Designing a helical minibinder against a bacterial PIN family protein

The site on this target, a putative toxin component of a bacterial toxin-antitoxin system, poses a problem of mixed chemistry. Nonpolar side chains lie among acidic, basic and neutral polar ones on a mostly helical surface, and a binder has to cover the greasy parts without stranding polar groups away from water.

Target sequence: MPTLRRVVFDTNVLISAYLWPGMPRTALDMTRSGRIILVSAQPAIEEFVRVLGYRKFGLSPQEIAPLVDDLMSLSTIVHPRHTVDVVTRDPTDNLFLEIALQGKCSMLVSGDRHLLDLRRYRRTRILTPAAFVRSFSPHYS

Starting binder, 67 residues: EIKEEIFALIVILTILFARIFRRIEELNSSSSSDDETISSYKKKLNKDLRFFRSTLKKLIRLIKEEQ

The predicted pose of the binder on its target:
Amino acid sequence: MPTLRRVVFDTNVLISAYLWPGMPRTALDMTRSGRIILVSAQPAIEEFVRVLGYRKFGLSPQEIAPLVDDLMSLSTIVHPRHTVDVVTRDPTDNLFLEIALQGKCSMLVSGDRHLLDLRRYRRTRILTPAAFVRSFSPHYS
Amino acid sequence: EIKEEIFALIVILTILFARIFRRIEELNSSSSSDDETISSYKKKLNKDLRFFRSTLKKLIRLIKEEQ
């Protein structure tokens, strides 16, 4: 049997997964069941916390803390080396590609058109949450 | 912008401090456990300690740059 697949989720997918039902949450739940290894990095967790703190979400630090604790517990941490310079307009997109590279991830899950337009970066496929979920459960419908 | 970064780092440090305390409690309660179990708890603790150190260094550097 092949080893468990290693994947990275971008910030907006993680935010959506923690805050609302939908395909991002379904994708995250697959990492809880042990079907997938979720990979992240310190800068990505910092981004997640910063975005969760935006006023539009109305979350207190006490509400943010358990989400961040859960993400830390769920994630395998890699250390980006800043070697990726593919998406020049968005350093955050380059961060997630670097995490995918350093984590030897087969997939990067994103809703961002700039990342999705790449389709692939080296050995990493770039998919929407819905496409990601479909790739693991053809009978779940 | 800089306030949002400091906010994120402080939240992360607070969580890591609580996790480190929990890891130490796990080790104390497993003092008679086998070597494999103790090794697993130590790996979790070391992961959180490295993350804490890295996060704290970043916060200190950021505060110095604001000076």

The binder meets the site with two helices. Each step edits the baseline, meaning the best design so far, and is compared with it. All structures and outcomes here are computed predictions, and none comes from a laboratory measurement.

Step 1. The E4S variant is predicted to bind about as strongly as the baseline. Near the start of the binder's first helix, E4 rests against target R50 without forming a salt bridge, and serine keeps that contact. The negative charge seems to contribute little, and E4 stays.

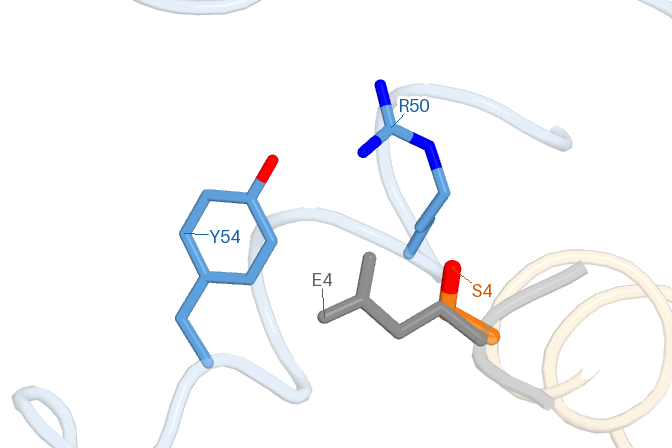
The E4S edit beside target R50 and Y54, with the old side chain gray, the new one orange and target residues blue. Here and below, any dashes link polar atoms that lie close in one sampled model; the text counts only contacts that most of the models share.

Step 2. S54A is binding-neutral in the prediction. S54, on the binder's second helix, hydrogen-bonds to target Q42, whereas alanine only grazes that residue. The bond may be worth little because water can replace it. The baseline is unchanged.

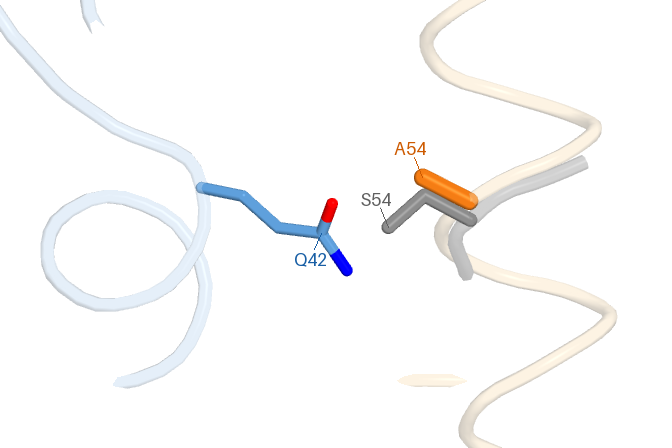
The S54A edit and target Q42.

Step 3. R22E appears to impair predicted binding. R22, on the first helix, forms a salt bridge with target D69. Glutamate finds no lasting partner, and binder R19 also loses its packing against target M72. Replacing a positive charge with a negative one near an aspartate is the likely cost, so R22 is retained.

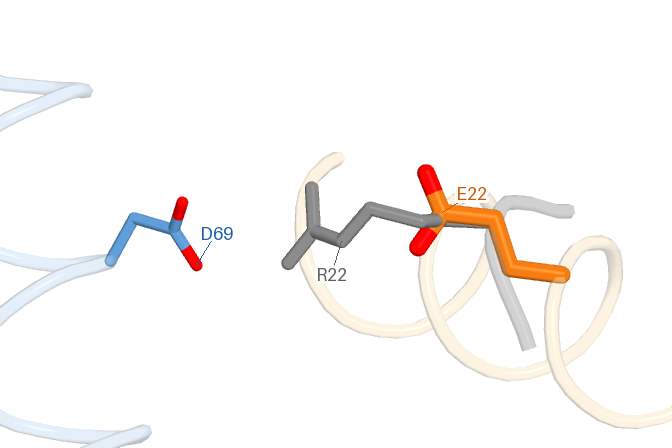
The R22E edit and target D69.

Step 4. F51Y seems binding-neutral as modelled. From the second helix, F51 lies against target Q42, I45 and M72. Tyrosine keeps Q42 and M72 but leaves I45, while binder I12 slips off M72. The added hydroxyl is accommodated without evident benefit, and the edit is not adopted.

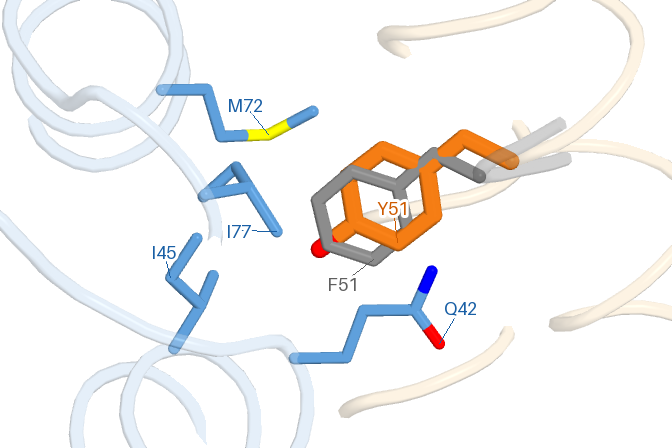
The F51Y edit with target Q42, I45, M72 and I77.

Step 5. With I12Q, predicted binding worsens sharply. I12 sits in the middle of the first helix's binding face, against target I45, E46, V49 and M72. With glutamine there, the binder cannot be placed on the target with confidence. A polar amide probably pays heavily for burial among these mostly nonpolar neighbors. I12 stays.

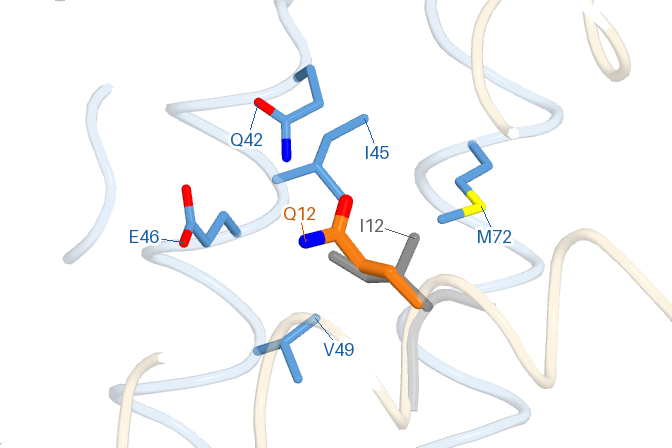
The I12Q edit with target Q42, I45, E46, V49 and M72.

Step 6. R19N is expected to weaken binding. R19, on the first helix, forms a salt bridge with target D69, hydrogen-bonds to the D69 backbone and to S73, and packs against D69 and M72. Asparagine, shorter and uncharged, manages only hydrogen bonding to D69. Elsewhere, binder F7 leaves target I64, and a new bond from binder K47 to the target's M72 backbone evidently does not compensate. The edit is dropped.

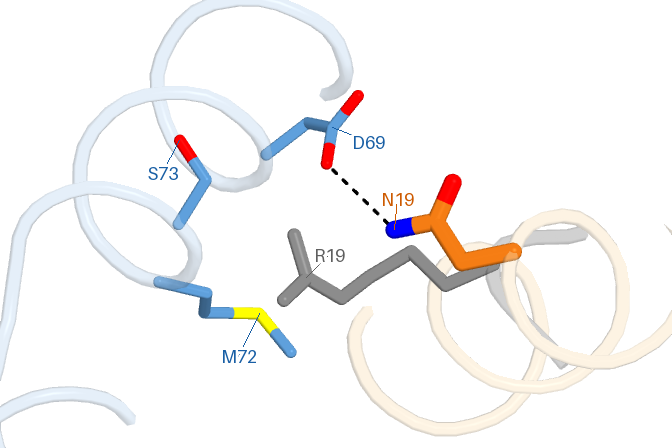
The R19N edit with target D69, M72 and S73.

Step 7. The R19L variant is predicted to bind far less strongly than the baseline, and no reliable bound arrangement emerges. Leucine can offer neither a charge to target D69 nor a hydrogen bond to S73. Its larger penalty compared with asparagine suggests that this position needs polar chemistry, and R19 remains.

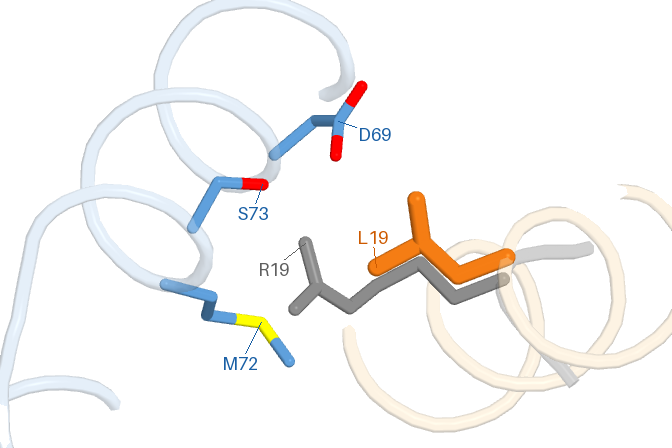
The R19L edit with target D69, M72 and S73.

Step 8. L16F is neutral for computed binding. Both side chains reach from the first helix to target M72. With the ring in place, binder V11 gains target P61 and binder F51 gains target I77, but binder F7, A8 and I12 lose target I64, V49 and M72, respectively. The extra bulk seems only to redistribute the packing, and L16 is kept.

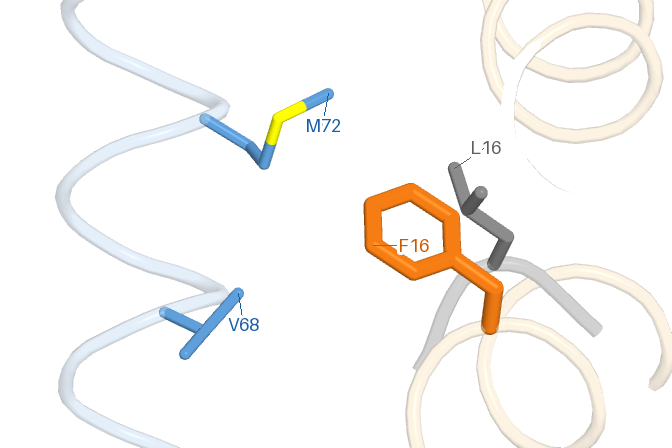
The L16F edit with target V68 and M72.

Step 9. T55H appears to impair binding in the model. T55, on the second helix, hydrogen-bonds to target Q42. Histidine instead packs against Q42 and E46 and hydrogen-bonds to E46, while binder R19 loses target M72 and binder F51 loses target I45. The larger ring may win its local contacts by unsettling the fit elsewhere. It is not carried forward.

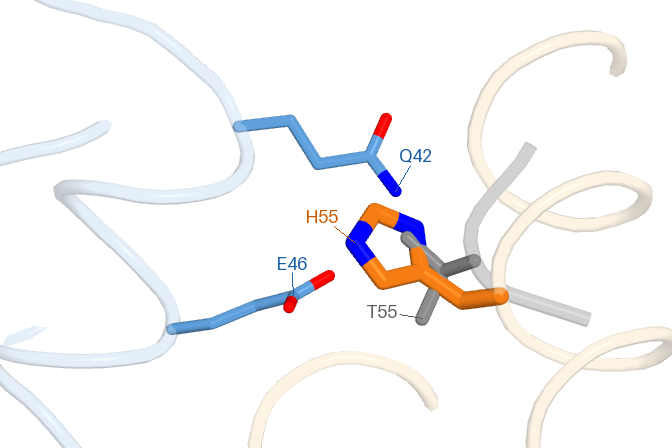
The T55H edit with target Q42 and E46.

Step 10. K47E seems to make no difference to predicted binding. K47, on the second helix, only brushes target I77, and glutamate makes no persistent contact. Binder E5 also comes close to the like-charged target E46, with no net penalty. Charge reversal is probably tolerated because position 47 is so lightly engaged in this baseline, which stands.

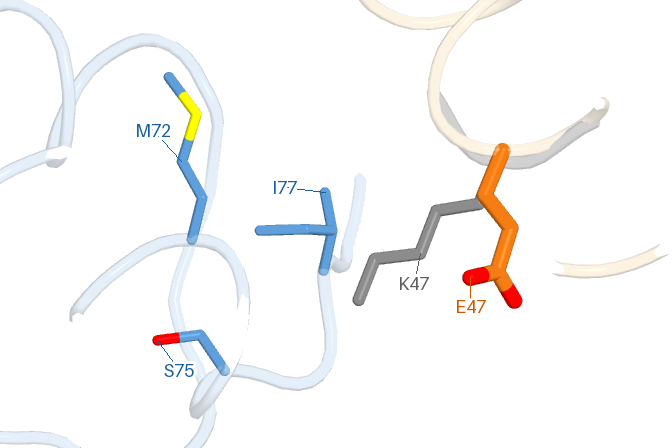
The K47E edit with target M72, S75 and I77.

Step 11. With F51N, predicted binding holds. Asparagine gives up the ring's packing on target Q42, I45 and M72. Binder I12 also loses M72, and binder S54 loses its bond to Q42, but binder F7 and A8 gain target V49 and E46. Despite its many neighbors, the phenyl ring appears dispensable, perhaps because the first helix can resettle. F51 stays in the baseline.

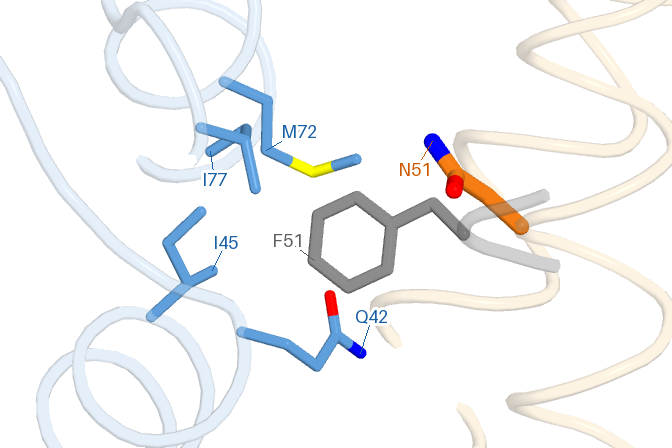
The F51N edit with target Q42, I45, M72 and I77.

Step 12. T55V is expected to improve binding. Valine has nearly the shape of threonine, with a methyl in place of the hydroxyl, and it packs against target Q42 where threonine made a hydrogen bond. Binder F7 gains target V49, and binder A8 gains target E46. Taken with the histidine result, this suggests that compact nonpolar packing suits the position better than hydrogen bonding. T55V enters the baseline.

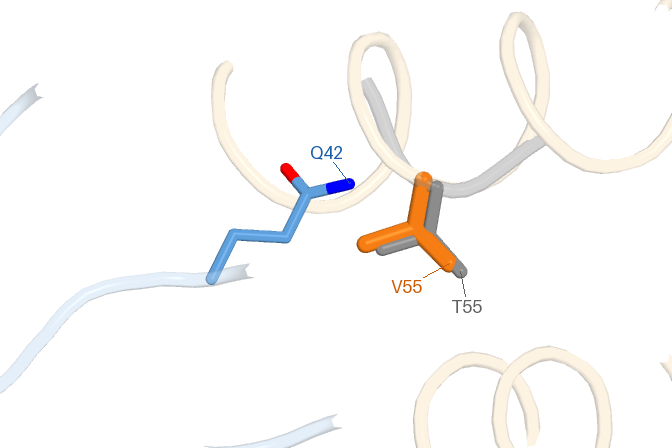
The T55V edit and target Q42.

Step 13. The F51L variant is predicted to bind more strongly than the baseline, which now carries V55. Here F51 touches target Q42, I45, M72 and I77, and leucine keeps only Q42. Binder R19 gains packing on target D69, R22 regains its salt bridge to D69, and K47 hydrogen-bonds to the target's M72 backbone. Meanwhile, binder F7 loses target V49 and I64, and A8 loses target E46.

The smaller side chain may let the binder settle toward D69. Size alone is an incomplete explanation, since asparagine brought no gain on the earlier baseline, and leucine's nonpolar character may also count. F51L is carried forward.

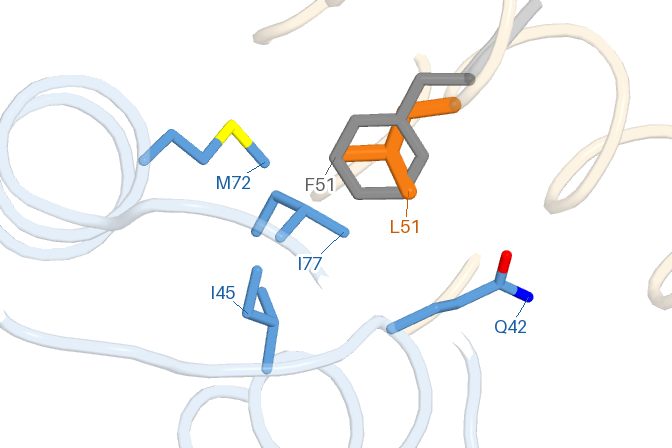
The F51L edit with target Q42, I45, M72 and I77.

Step 14. R19K is a loss for predicted binding. Lysine preserves the salt bridge to target D69 and the hydrogen bond to S73, but not the bond to the D69 backbone or the packing on D69 and M72. Binder I12 also loses M72, while A8 gains target E46. Charge alone seems insufficient: arginine's broad, flat guanidinium group can serve more partners at once. R19 is retained.

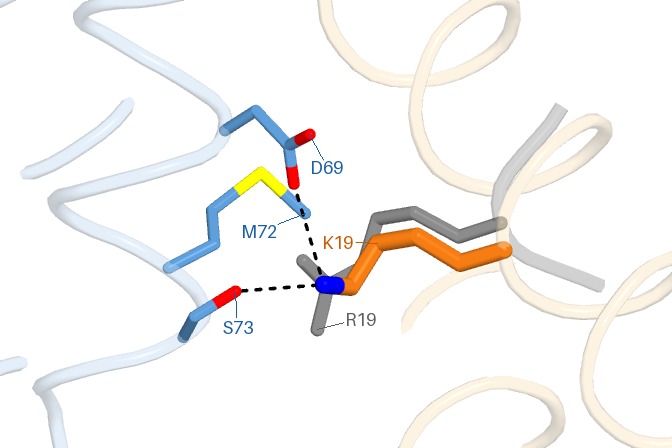
The R19K edit with target D69, M72 and S73.

Step 15. I15V appears to improve computed binding. On the first helix, valine touches the same target residues as isoleucine: A65, V68, D69 and M72. The difference shows at binder F7, which gains target P61 and I64. Trimming one carbon may allow the helix to seat better along its length, though the local contacts do not show why. I15V joins the baseline.

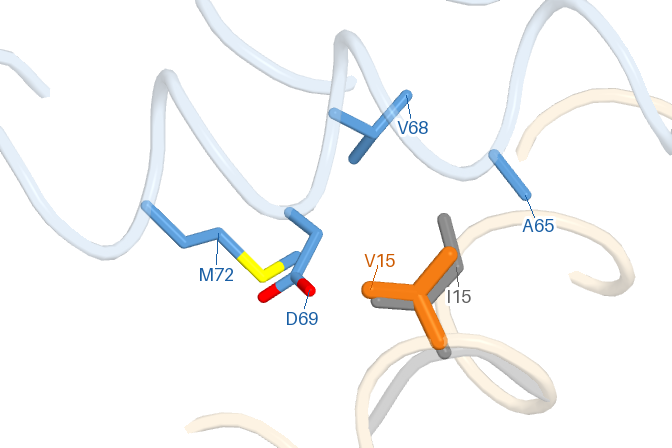
The I15V edit with target A65, V68, D69 and M72.

Step 16. K58P seems to hurt predicted binding. K58, on the second helix, packs against target E46 and forms a salt bridge with it, whereas proline merely skims target Q42. Binder S54 trades its hydrogen bond to Q42 for packing, and binder L51 gains target M72. Proline both removes the charge and tends to disrupt helices, so the two costs cannot be separated. K58 stays.

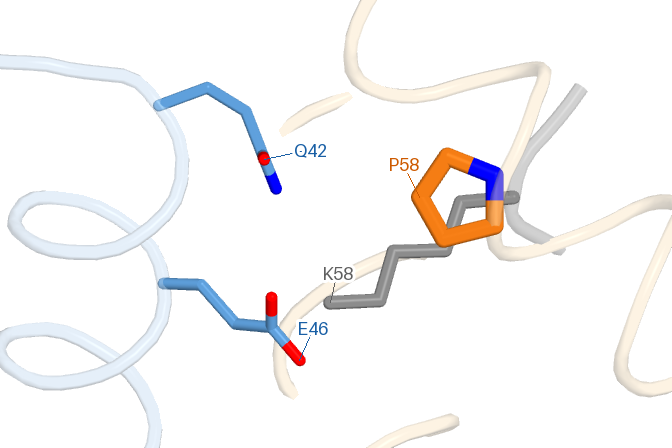
The K58P edit with target Q42 and E46.

The best design carries T55V+F51L+I15V. It is predicted to bind far better than the starting binder, and its interface is modelled with confidence.

Final sequence: EIKEEIFALIVILTVLFARIFRRIEELNSSSSSDDETISSYKKKLNKDLRLFRSVLKKLIRLIKEEQ

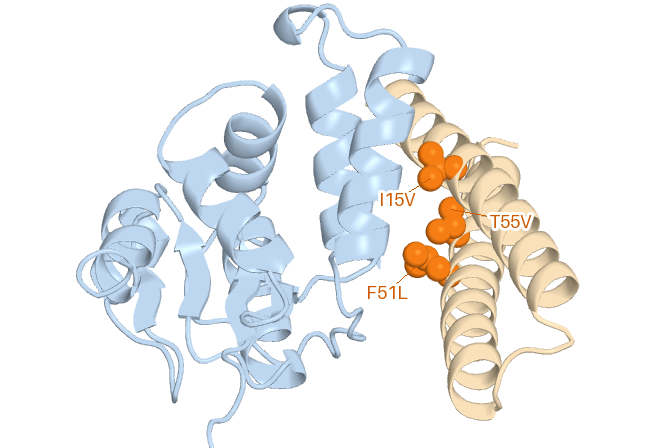
The final complex, with the target pale blue, the binder pale orange and the side chains that differ from the start as orange spheres.

The predictions favor a nonpolar stripe along the binder's first helix. I12 anchors it against target I45, V49 and M72, and valine is preferred to isoleucine at binder position 15, facing target A65 and V68. Binder L16 also covers M72, while F7 extends the stripe to target G53, P61 and I64. Binder A8, L9 and V11 contribute contacts as well, although they and F7 are untested by edits.

Beside that stripe, the predictions favor positive side chains opposite the target's acids: arginine specifically at binder 19 and a retained R22, both facing D69, with K58 facing E46 on less clear evidence. Near target Q42, they favor modest aliphatic side chains, leucine at binder 51 and valine at 55. Binder positions 4, 47 and 54 tolerate the edits tried on the starting design, though K47 bonds to the target backbone at M72 and S75 in the final one.

The changes to avoid, by these predictions, are a polar residue at binder 12, replacement of R19, an acid at 22, a bulky ring such as histidine at 55, and proline at 58. Extra bulk brings no predicted gain wherever it is tried, so an edit here is best judged by how the whole binder settles around it.